Antibody Fv Variants Against a Mur Ligase C-Terminal Domain-Containing Protein

The target is a Mur ligase C-terminal domain-containing protein from Alphaproteobacteria, and the binder is an antibody Fv made of a VH and a VL, each numbered sequentially from its own first residue.

Target sequence: MGKIGSVSFVNDSKATNAEAAEKALTSFENIFWIAGGREKAGGIASLEPHFGRISRAFLIGEARDSFAKTLTGGVPTVLCENLAQATVAAAEAARRAGGDAVVLLSPAAASFDQFTSFEVRGDTFRDAVTTLIAETK

Starting design: VH: EVQLVESGGGLVQPGGSLRLSCAASGFTDGYYGFHWVRQAPGKGLEWVASIDPYSGSTSYADSVKGRFTISADTSKNTAYLQMNSLRAEDTAVYYCARDSLYTVAGLYFAYWGQGTLVTVSS VL: DIQMTQSPSSLSASVGDRVTITCRASQSIMFSLAWYQQKPGKAPKLLIYSAFFLASGVPSRFSGSRSGTDFTLTISSLQPEDFATYYCQQQYDDPSTFGQGTKVEIK

The predicted pose of the binder on its target:
Amino acid sequence: MGKIGSVSFVNDSKATNAEAAEKALTSFENIFWIAGGREKAGGIASLEPHFGRISRAFLIGEARDSFAKTLTGGVPTVLCENLAQATVAAAEAARRAGGDAVVLLSPAAASFDQFTSFEVRGDTFRDAVTTLIAETK
Amino acid sequence: EVQLVESGGGLVQPGGSLRLSCAASGFTDGYYGFHWVRQAPGKGLEWVASIDPYSGSTSYADSVKGRFTISADTSKNTAYLQMNSLRAEDTAVYYCARDSLYTVAGLYFAYWGQGTLVTVSS
Amino acid sequence: DIQMTQSPSSLSASVGDRVTITCRASQSIMFSLAWYQQKPGKAPKLLIYSAFFLASGVPSRFSGSRSGTDFTLTISSLQPEDFATYYCQQQYDDPSTFGQGTKVEIK
């Protein structure tokens, strides 16, 4: 994890379903949420009580269209091609929003559509964040 | 098919008022920002105002702050620019623009209308 | 306010040439830069967002790069339909600002 100004970065790549993602979503406010991958049964519908914590969602993978549909009317969304793009997008949005913002990778989906494991997904996020921090210096 | 159609431009005297409209159609459900960008004849682009229809948050260029008001009616998928106390330097083509679900956070203008001309002259 | 300075103001090139256009920010803007193409009488068209990413439907001959506060739009092999004026835009802070434009003419 790291920070850029008041923006914190949280890596919860192990969250491969909605129940797992709920723990991270309930731990923060002003969340710039990176979500998606291979969708599990039930999608993210069960997370609706927590949508108010999410300022914007950045959606990747096979599930991104399905998650966007579920989030319609509750959370503004951005459709992203991959995690590196989503990480840059979330960081830009979080900085512009101001306040104590959190860029959260908590995908609520399996990683296998784009990654060999959730650990590789988490490493990809960490590398993107490390690059962003280096570029701000 | 996504479209943005501006209307309400015309000739107005200095000190006068105009109200521009931007009717959006073909956009999927979700939250898209509305933006106004102007281009004086033979000149470059100048951002004017933005609104986030989700939060209602607005922002304005210093050159128009206090004189222009951006608003949106989400039920009609339409944005408005109320322009008061118009000056000769406000003469421009006024474009409506919107961000995309495929770009960052409402920051980048993926969709543009064809513009409406505002001429402020005695 | 953040000033965006484009260079050159205009250029002439032949079909097939590699063309570069530079945009310099007066302060750090991280990656918060877009490139737009505008043809006469038409609205601008988004080419590049977040300094690097191609907008939907934009040909791969277009690319964006960054070195500090210097941003570059590259057209790897200029095509007849690329004759236009190009603008950069920063979205790092309000007010959002554009460069003054670069006119690309085909020789």

The structures here are computed models, and every effect on binding is likewise a computational call, based on how a structure prediction model scored the interface, not a measurement.

The first step put glutamic acid in place of Tyr54 in CDR-H2 of VH, proline in place of Leu107 in CDR-H3 of VH, and leucine in place of Phe53 in CDR-L2 of VL. Predicted binding was strongly reduced, and the starting design stayed the incumbent. In it, Tyr54 hydrogen-bonded to the backbone of the target's Gly74 and packed on Pro76, Leu107 packed on the target's Glu92 and Arg96, and Phe53 packed on Gln85 and Val88. The model of the variant was too uncertain to show what replaced these contacts. One likely factor is that a charged glutamic acid suits the target's nonpolar Pro76 less well than a tyrosine ring, but the three changes cannot be separated.

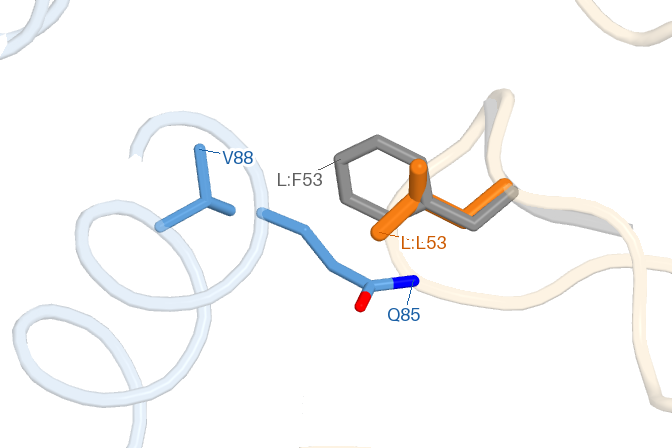
Leucine in place of VL Phe53, laid onto the earlier design's pose near the target's Gln85 and Val88, with the old side chain gray, the new one orange and the target blue. Each close-up shows one of several predicted models, with close polar atoms joined by dashes; the text counts only contacts that most of the models share.

The second step changed two neighbors in CDR-H3 of VH: isoleucine in place of Leu101 and phenylalanine in place of Thr103. Predicted binding was essentially unchanged, and the incumbent was kept. Leu101 packed on the target's Leu79 and shared a backbone-to-backbone hydrogen bond with it, and Ile101 did both as well, presumably because the two side chains are similar in size and equally nonpolar. Thr103 had made only slight contact with the target's Val78. Phe103 gained a backbone hydrogen bond with Leu79, yet this brought no predicted benefit.

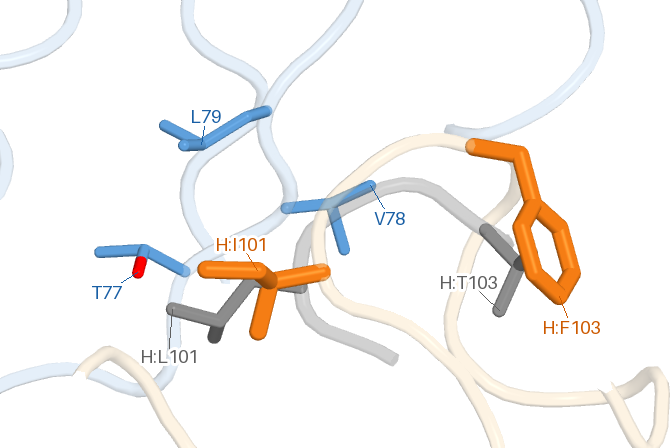
Isoleucine in place of VH Leu101 and phenylalanine in place of VH Thr103, near the target's Thr77, Val78 and Leu79.

In the third step, arginine took the place of Thr103 and methionine that of Leu107, both in CDR-H3 of VH. Predicted binding was reduced, so neither change was carried forward. Met107 still packed on the target's Glu92 and Arg96, as Leu107 had. Arg103 made only marginal contact with Leu79 and Glu81. Elsewhere in the loop, Val104 lost its packing on Glu92, and Ala105 its packing on Ala93. Those losses fit the weaker prediction, though the contacts do not show which change caused them.

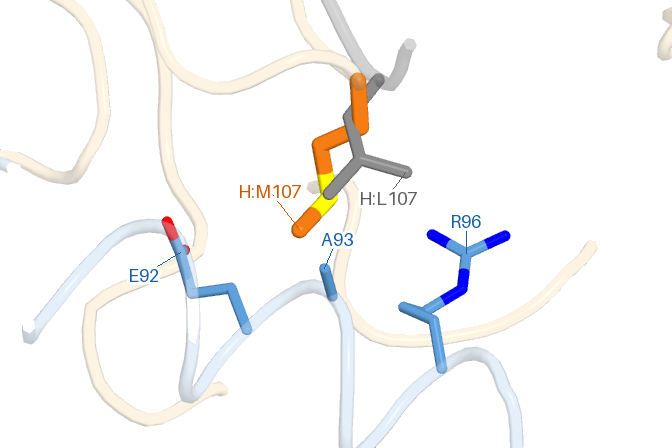
Methionine in place of VH Leu107, near the target's Glu92, Ala93 and Arg96.

The fourth step combined asparagine in place of Tyr54 in CDR-H2 of VH, phenylalanine in place of Tyr108 in CDR-H3 of VH, and tyrosine in place of Gln91 in CDR-L3 of VL. The outcome was reduced predicted binding, and the incumbent stood. The modelled pose shifted. Asn54 kept neither of Tyr54's contacts, and Phe108 lost both the packing on the target's Glu92 and the hydrogen bond to it. Phenylalanine has no hydroxyl group, which probably explains the missing hydrogen bond. Tyr91 kept the backbone hydrogen bond to Arg96 that Gln91 had made. Val104 and Ala105 of VH also lost their packing on Glu92 and Ala93.

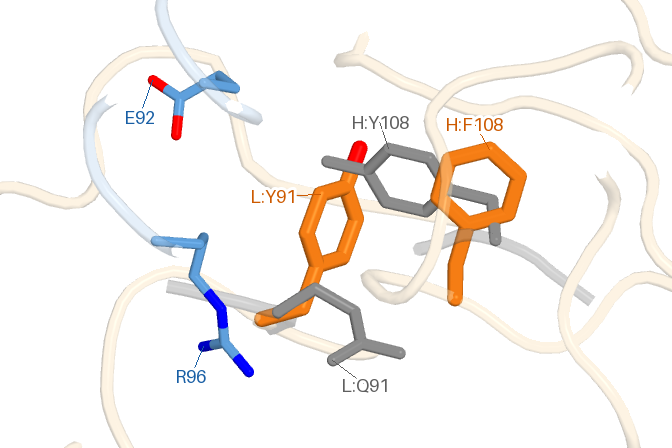
Tyrosine in place of VL Gln91 and phenylalanine in place of VH Tyr108, near the target's Glu92 and Arg96.

Step five placed glutamine at Tyr31 in CDR-H1 of VH, lysine at Tyr54 in CDR-H2 of VH, and aspartic acid at Gln91 in CDR-L3 of VL. Predicted binding was strongly reduced; the incumbent was retained. Tyr31 and Tyr54 had both packed on the target's Pro76, and Gln91 had held Arg96 through its backbone. No reliable pose emerged for the variant. The loss of two aromatic rings beside a proline may have contributed, while the part played by Asp91 remains unknown.

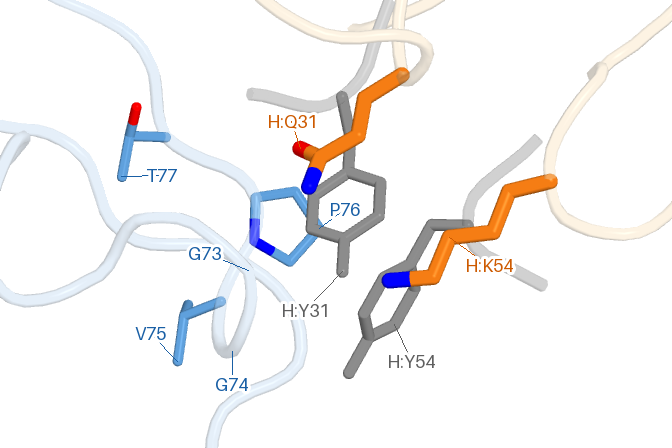
Glutamine in place of VH Tyr31 and lysine in place of VH Tyr54, near the target's Gly73, Gly74, Val75, Pro76 and Thr77.

The sixth step introduced aspartic acid in place of Gly106 and methionine in place of Leu107, both in CDR-H3 of VH, with threonine in place of Tyr49 in the VL framework. It left predicted binding strongly reduced, and none of the three was kept. Gly106 had no steady contact with the target, Leu107 packed on Glu92 and Arg96, and Tyr49 hydrogen-bonded to the target's Gln85. With the new pose uncertain, their fates cannot be read. Threonine is much smaller than tyrosine, so it may fail to reach Gln85.

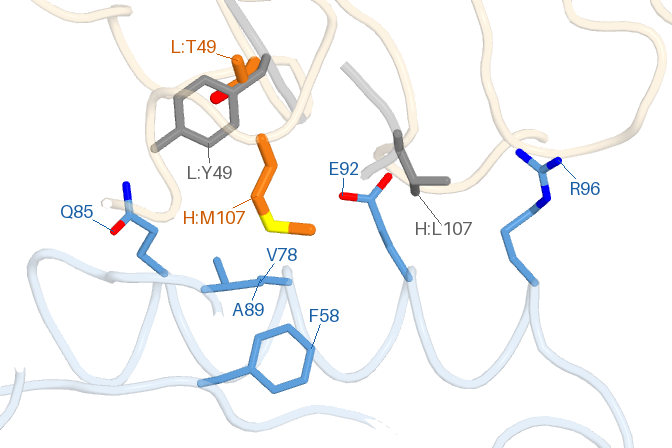
Methionine in place of VH Leu107 and threonine in place of VL Tyr49, laid onto the earlier design's pose near the target's Phe58, Val78, Gln85, Ala89, Glu92 and Arg96.

Next, the seventh step set lysine in place of Asp52 in CDR-H2 of VH and glycine in place of Val104 in CDR-H3 of VH. Predicted binding was reduced, and the incumbent remained. Asp52 had only grazed the target's Arg56, whereas Val104 packed on Ala89 and Glu92. The model did not settle on a trustworthy new arrangement. Glycine has no side chain with which to replace valine's packing, a plausible part of the loss.

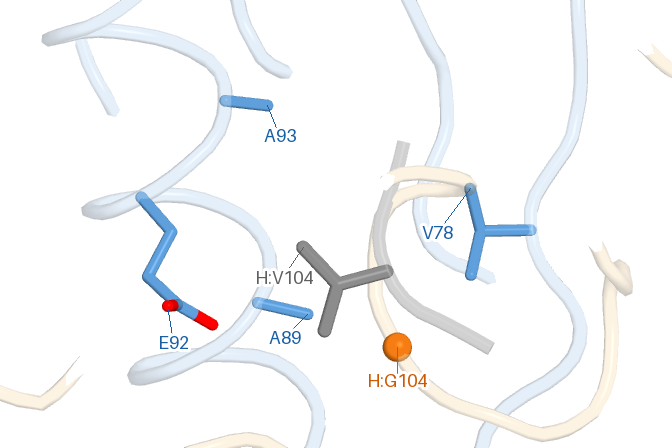
Glycine in place of VH Val104, near the target's Val78, Ala89, Glu92 and Ala93.

The eighth step altered CDR-H3 of VH at three places, with tyrosine for Leu101, glycine for Leu107 and leucine for Tyr108. Predicted binding was strongly reduced, leaving the incumbent in place. The original residues had contacted the target's Leu79, Glu92 and Arg96, and the variant's pose was too doubtful to say what remained. Leucine, like the phenylalanine tried earlier at 108, cannot make a side-chain hydrogen bond to Glu92, which may have mattered here.

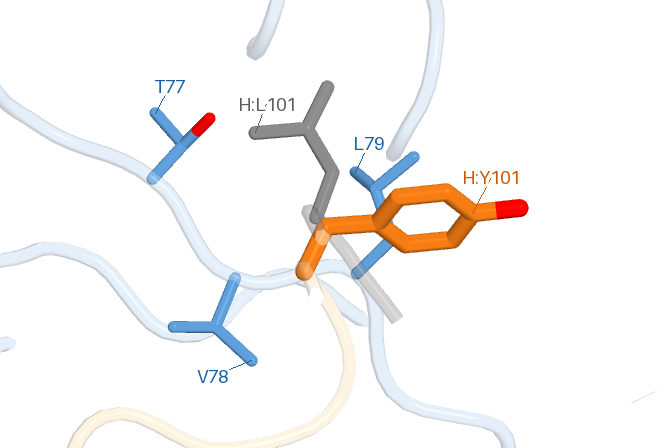
Tyrosine in place of VH Leu101, laid onto the earlier design's pose near the target's Thr77, Val78 and Leu79.

In step nine, aspartic acid replaced Tyr102 in CDR-H3 of VH and histidine replaced Tyr49 in the VL framework. Predicted binding was strongly reduced, and the incumbent carried on. Tyr102 had packed on the target's Leu79, and Tyr49 had hydrogen-bonded to Gln85. The new contacts could not be modelled dependably. A charged aspartic acid is a poor match for a nonpolar leucine, which probably counted against the pair.

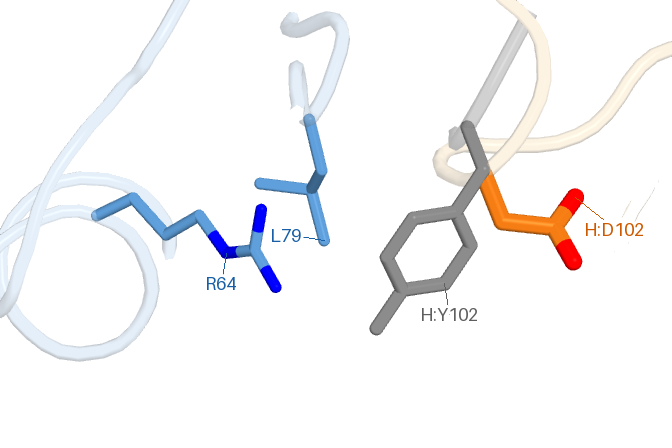
Aspartic acid in place of VH Tyr102, laid onto the earlier design's pose near the target's Arg64 and Leu79.

The tenth step made a milder change at the same VH position, phenylalanine in place of Tyr102, together with proline in place of Phe53 in CDR-L2 of VL. Predicted binding was reduced, and the incumbent was unaltered. Tyr102's packing on the target's Leu79 does not explain why losing a hydroxyl would hurt. Proline is smaller than phenylalanine and not aromatic, so it may cover Gln85 and Val88 less well, but the uncertain pose leaves this open.

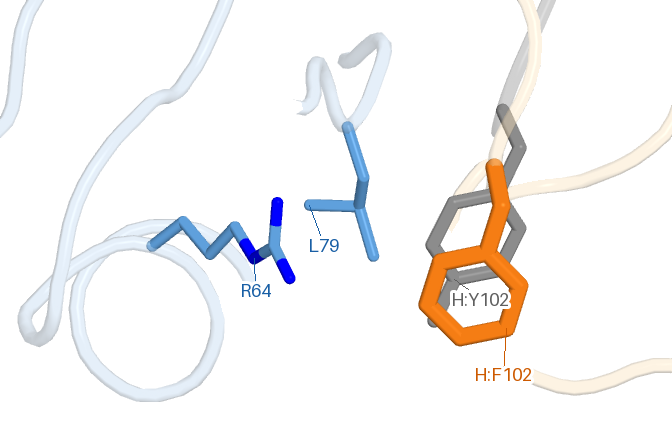
Phenylalanine in place of VH Tyr102, near the target's Arg64 and Leu79.

Step eleven made three changes in VL: tyrosine for Ser32 in CDR-L1, lysine for Phe53 in CDR-L2 and serine for Asp93 in CDR-L3. The result was strongly reduced predicted binding, and all three were dropped. Ser32 had hydrogen-bonded to the target's Glu92, Phe53 had packed on Gln85 and Val88, and Asp93 had formed a salt bridge with Arg95. No firm pose showed their replacements. Uncharged serine cannot form that salt bridge, a likely contributor.

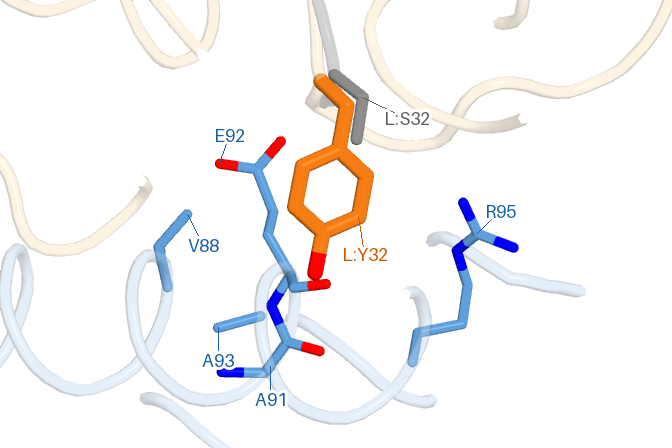
Tyrosine in place of VL Ser32, laid onto the earlier design's pose near the target's Val88, Ala91, Glu92, Ala93 and Arg95.

The twelfth step joined proline in place of Val104 and phenylalanine in place of Leu107, both in CDR-H3 of VH, with phenylalanine in place of Tyr92 in CDR-L3 of VL. Predicted binding was improved, and the variant became the incumbent with all three changes. The pose shifted. Pro104 packed on the target's Val78, Cys80 and Gln85 instead of Ala89 and Glu92. Phe107 packed on Ala93 and Arg96, giving up Glu92, while Phe92 kept both the backbone hydrogen bond to Arg95 and the packing on it. Met30 of VL gained packing on Ile4, but Tyr31, Tyr102 and Ala105 of VH lost theirs on Pro76, Leu79 and Ala93. The new nonpolar contacts of Pro104 may have outweighed these losses, though no single change can be credited.

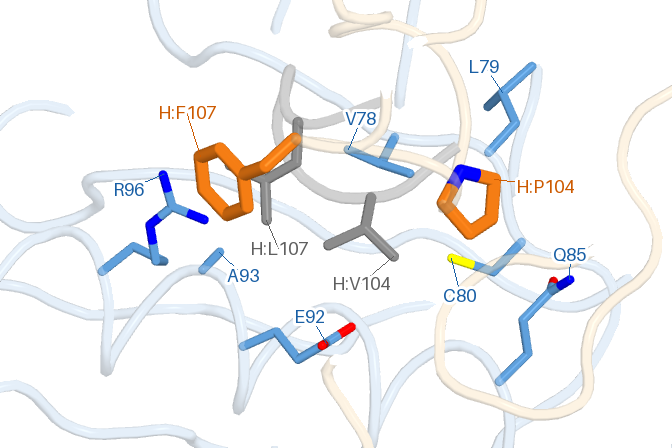
Proline in place of VH Val104 and phenylalanine in place of VH Leu107, near the target's Val78, Leu79, Cys80, Gln85, Glu92, Ala93 and Arg96.

Step thirteen placed arginine at Leu101 and isoleucine at Pro104, both in CDR-H3 of VH, and glutamine at Phe92 in CDR-L3 of VL. Predicted binding was strongly reduced, so the incumbent from step twelve was kept. There, Leu101 made a backbone hydrogen bond to the target's Arg56, Pro104 packed on Val78, Cys80 and Gln85, and Phe92 held Arg95. The replacement contacts could not be resolved. Arginine near the target's Arg56 sets like charges close together, one possible cause.

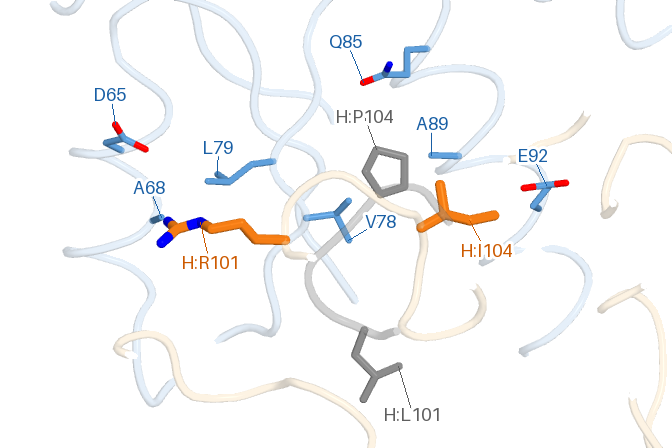
Isoleucine in place of VH Pro104 and arginine in place of VH Leu101, near the target's Asp65, Ala68, Val78, Leu79, Gln85, Ala89 and Glu92.

The fourteenth step changed VL twice, with leucine in place of Phe31 in CDR-L1 and tyrosine in place of Ser96 in CDR-L3. Predicted binding was improved, and both changes entered the incumbent. Leu31 kept Phe31's packing on the target's Val88 and Leu132 but lost that on Glu135. Ser96 had made no steady contact, whereas Tyr96 packed on Arg96, as its larger aromatic side chain would plausibly allow. Nearby, Gln91 gained a hydrogen bond to Arg96, Asp93 a salt bridge with Arg95, and VH Phe107 traded packing on Ala93 for packing on Glu92. The two changes were not tested apart.

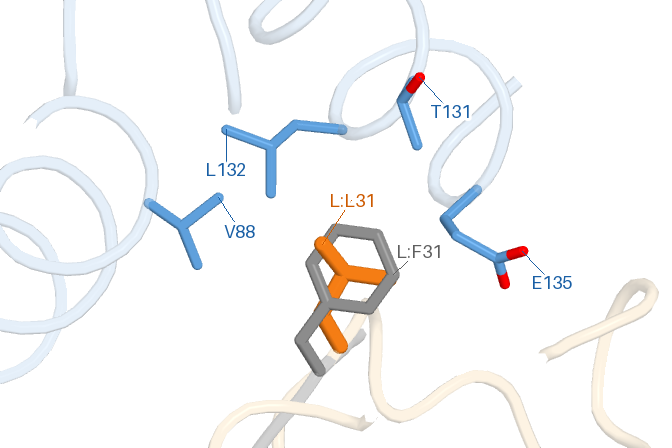
Leucine in place of VL Phe31, near the target's Val88, Thr131, Leu132 and Glu135.

That last incumbent was the best design overall, with predicted binding far better than at the start. It carries Pro104 and Phe107 in VH, and Leu31, Phe92 and Tyr96 in VL.

Final design: VH: EVQLVESGGGLVQPGGSLRLSCAASGFTDGYYGFHWVRQAPGKGLEWVASIDPYSGSTSYADSVKGRFTISADTSKNTAYLQMNSLRAEDTAVYYCARDSLYTPAGFYFAYWGQGTLVTVSS VL: DIQMTQSPSSLSASVGDRVTITCRASQSIMLSLAWYQQKPGKAPKLLIYSAFFLASGVPSRFSGSRSGTDFTLTISSLQPEDFATYYCQQQFDDPYTFGQGTKVEIK

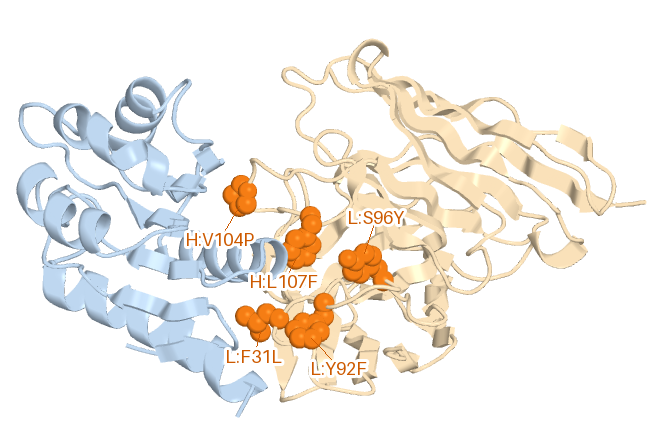
The whole final complex, with the target pale blue, the binder pale orange and the side chains that differ from the start shown as orange spheres.

The predictions favor a binder that matches two kinds of surface on this target. Around the target's Val78, Cys80, Gln85, Val88 and Leu132, they favor nonpolar side chains: Pro104 in VH, and Leu31 and Phe53 in VL. Leucine, proline and lysine at VL position 53 all appeared in weaker variants, though always alongside other changes. Leu101 of VH tolerated isoleucine, while tyrosine and arginine there came only in much weaker combinations.

Around the target's Glu92, Arg95 and Arg96, the predictions favor polar or charged partners backed by aromatic rings. Tyr108 of VH and Ser32 and Ser50 of VL hydrogen-bond to Glu92, and Asp93 of VL pairs with Arg95. Phe107 of VH and Phe92 and Tyr96 of VL supply the rings. Tyr49 of VL, bonded to Gln85, also looks worth keeping, since threonine and histidine there both coincided with large predicted losses.

What to avoid follows, with the caution that every step combined changes: phenylalanine or leucine at VH 108, which cannot hydrogen-bond to Glu92 through the side chain; glycine at VH 104 or 107, which gives up side-chain packing; aspartic acid at VH 102; and the loss of the negative charge at VL 93. Tyr54 of VH is less clear. All its replacements fell in weaker variants, yet it has no listed contact in the final model.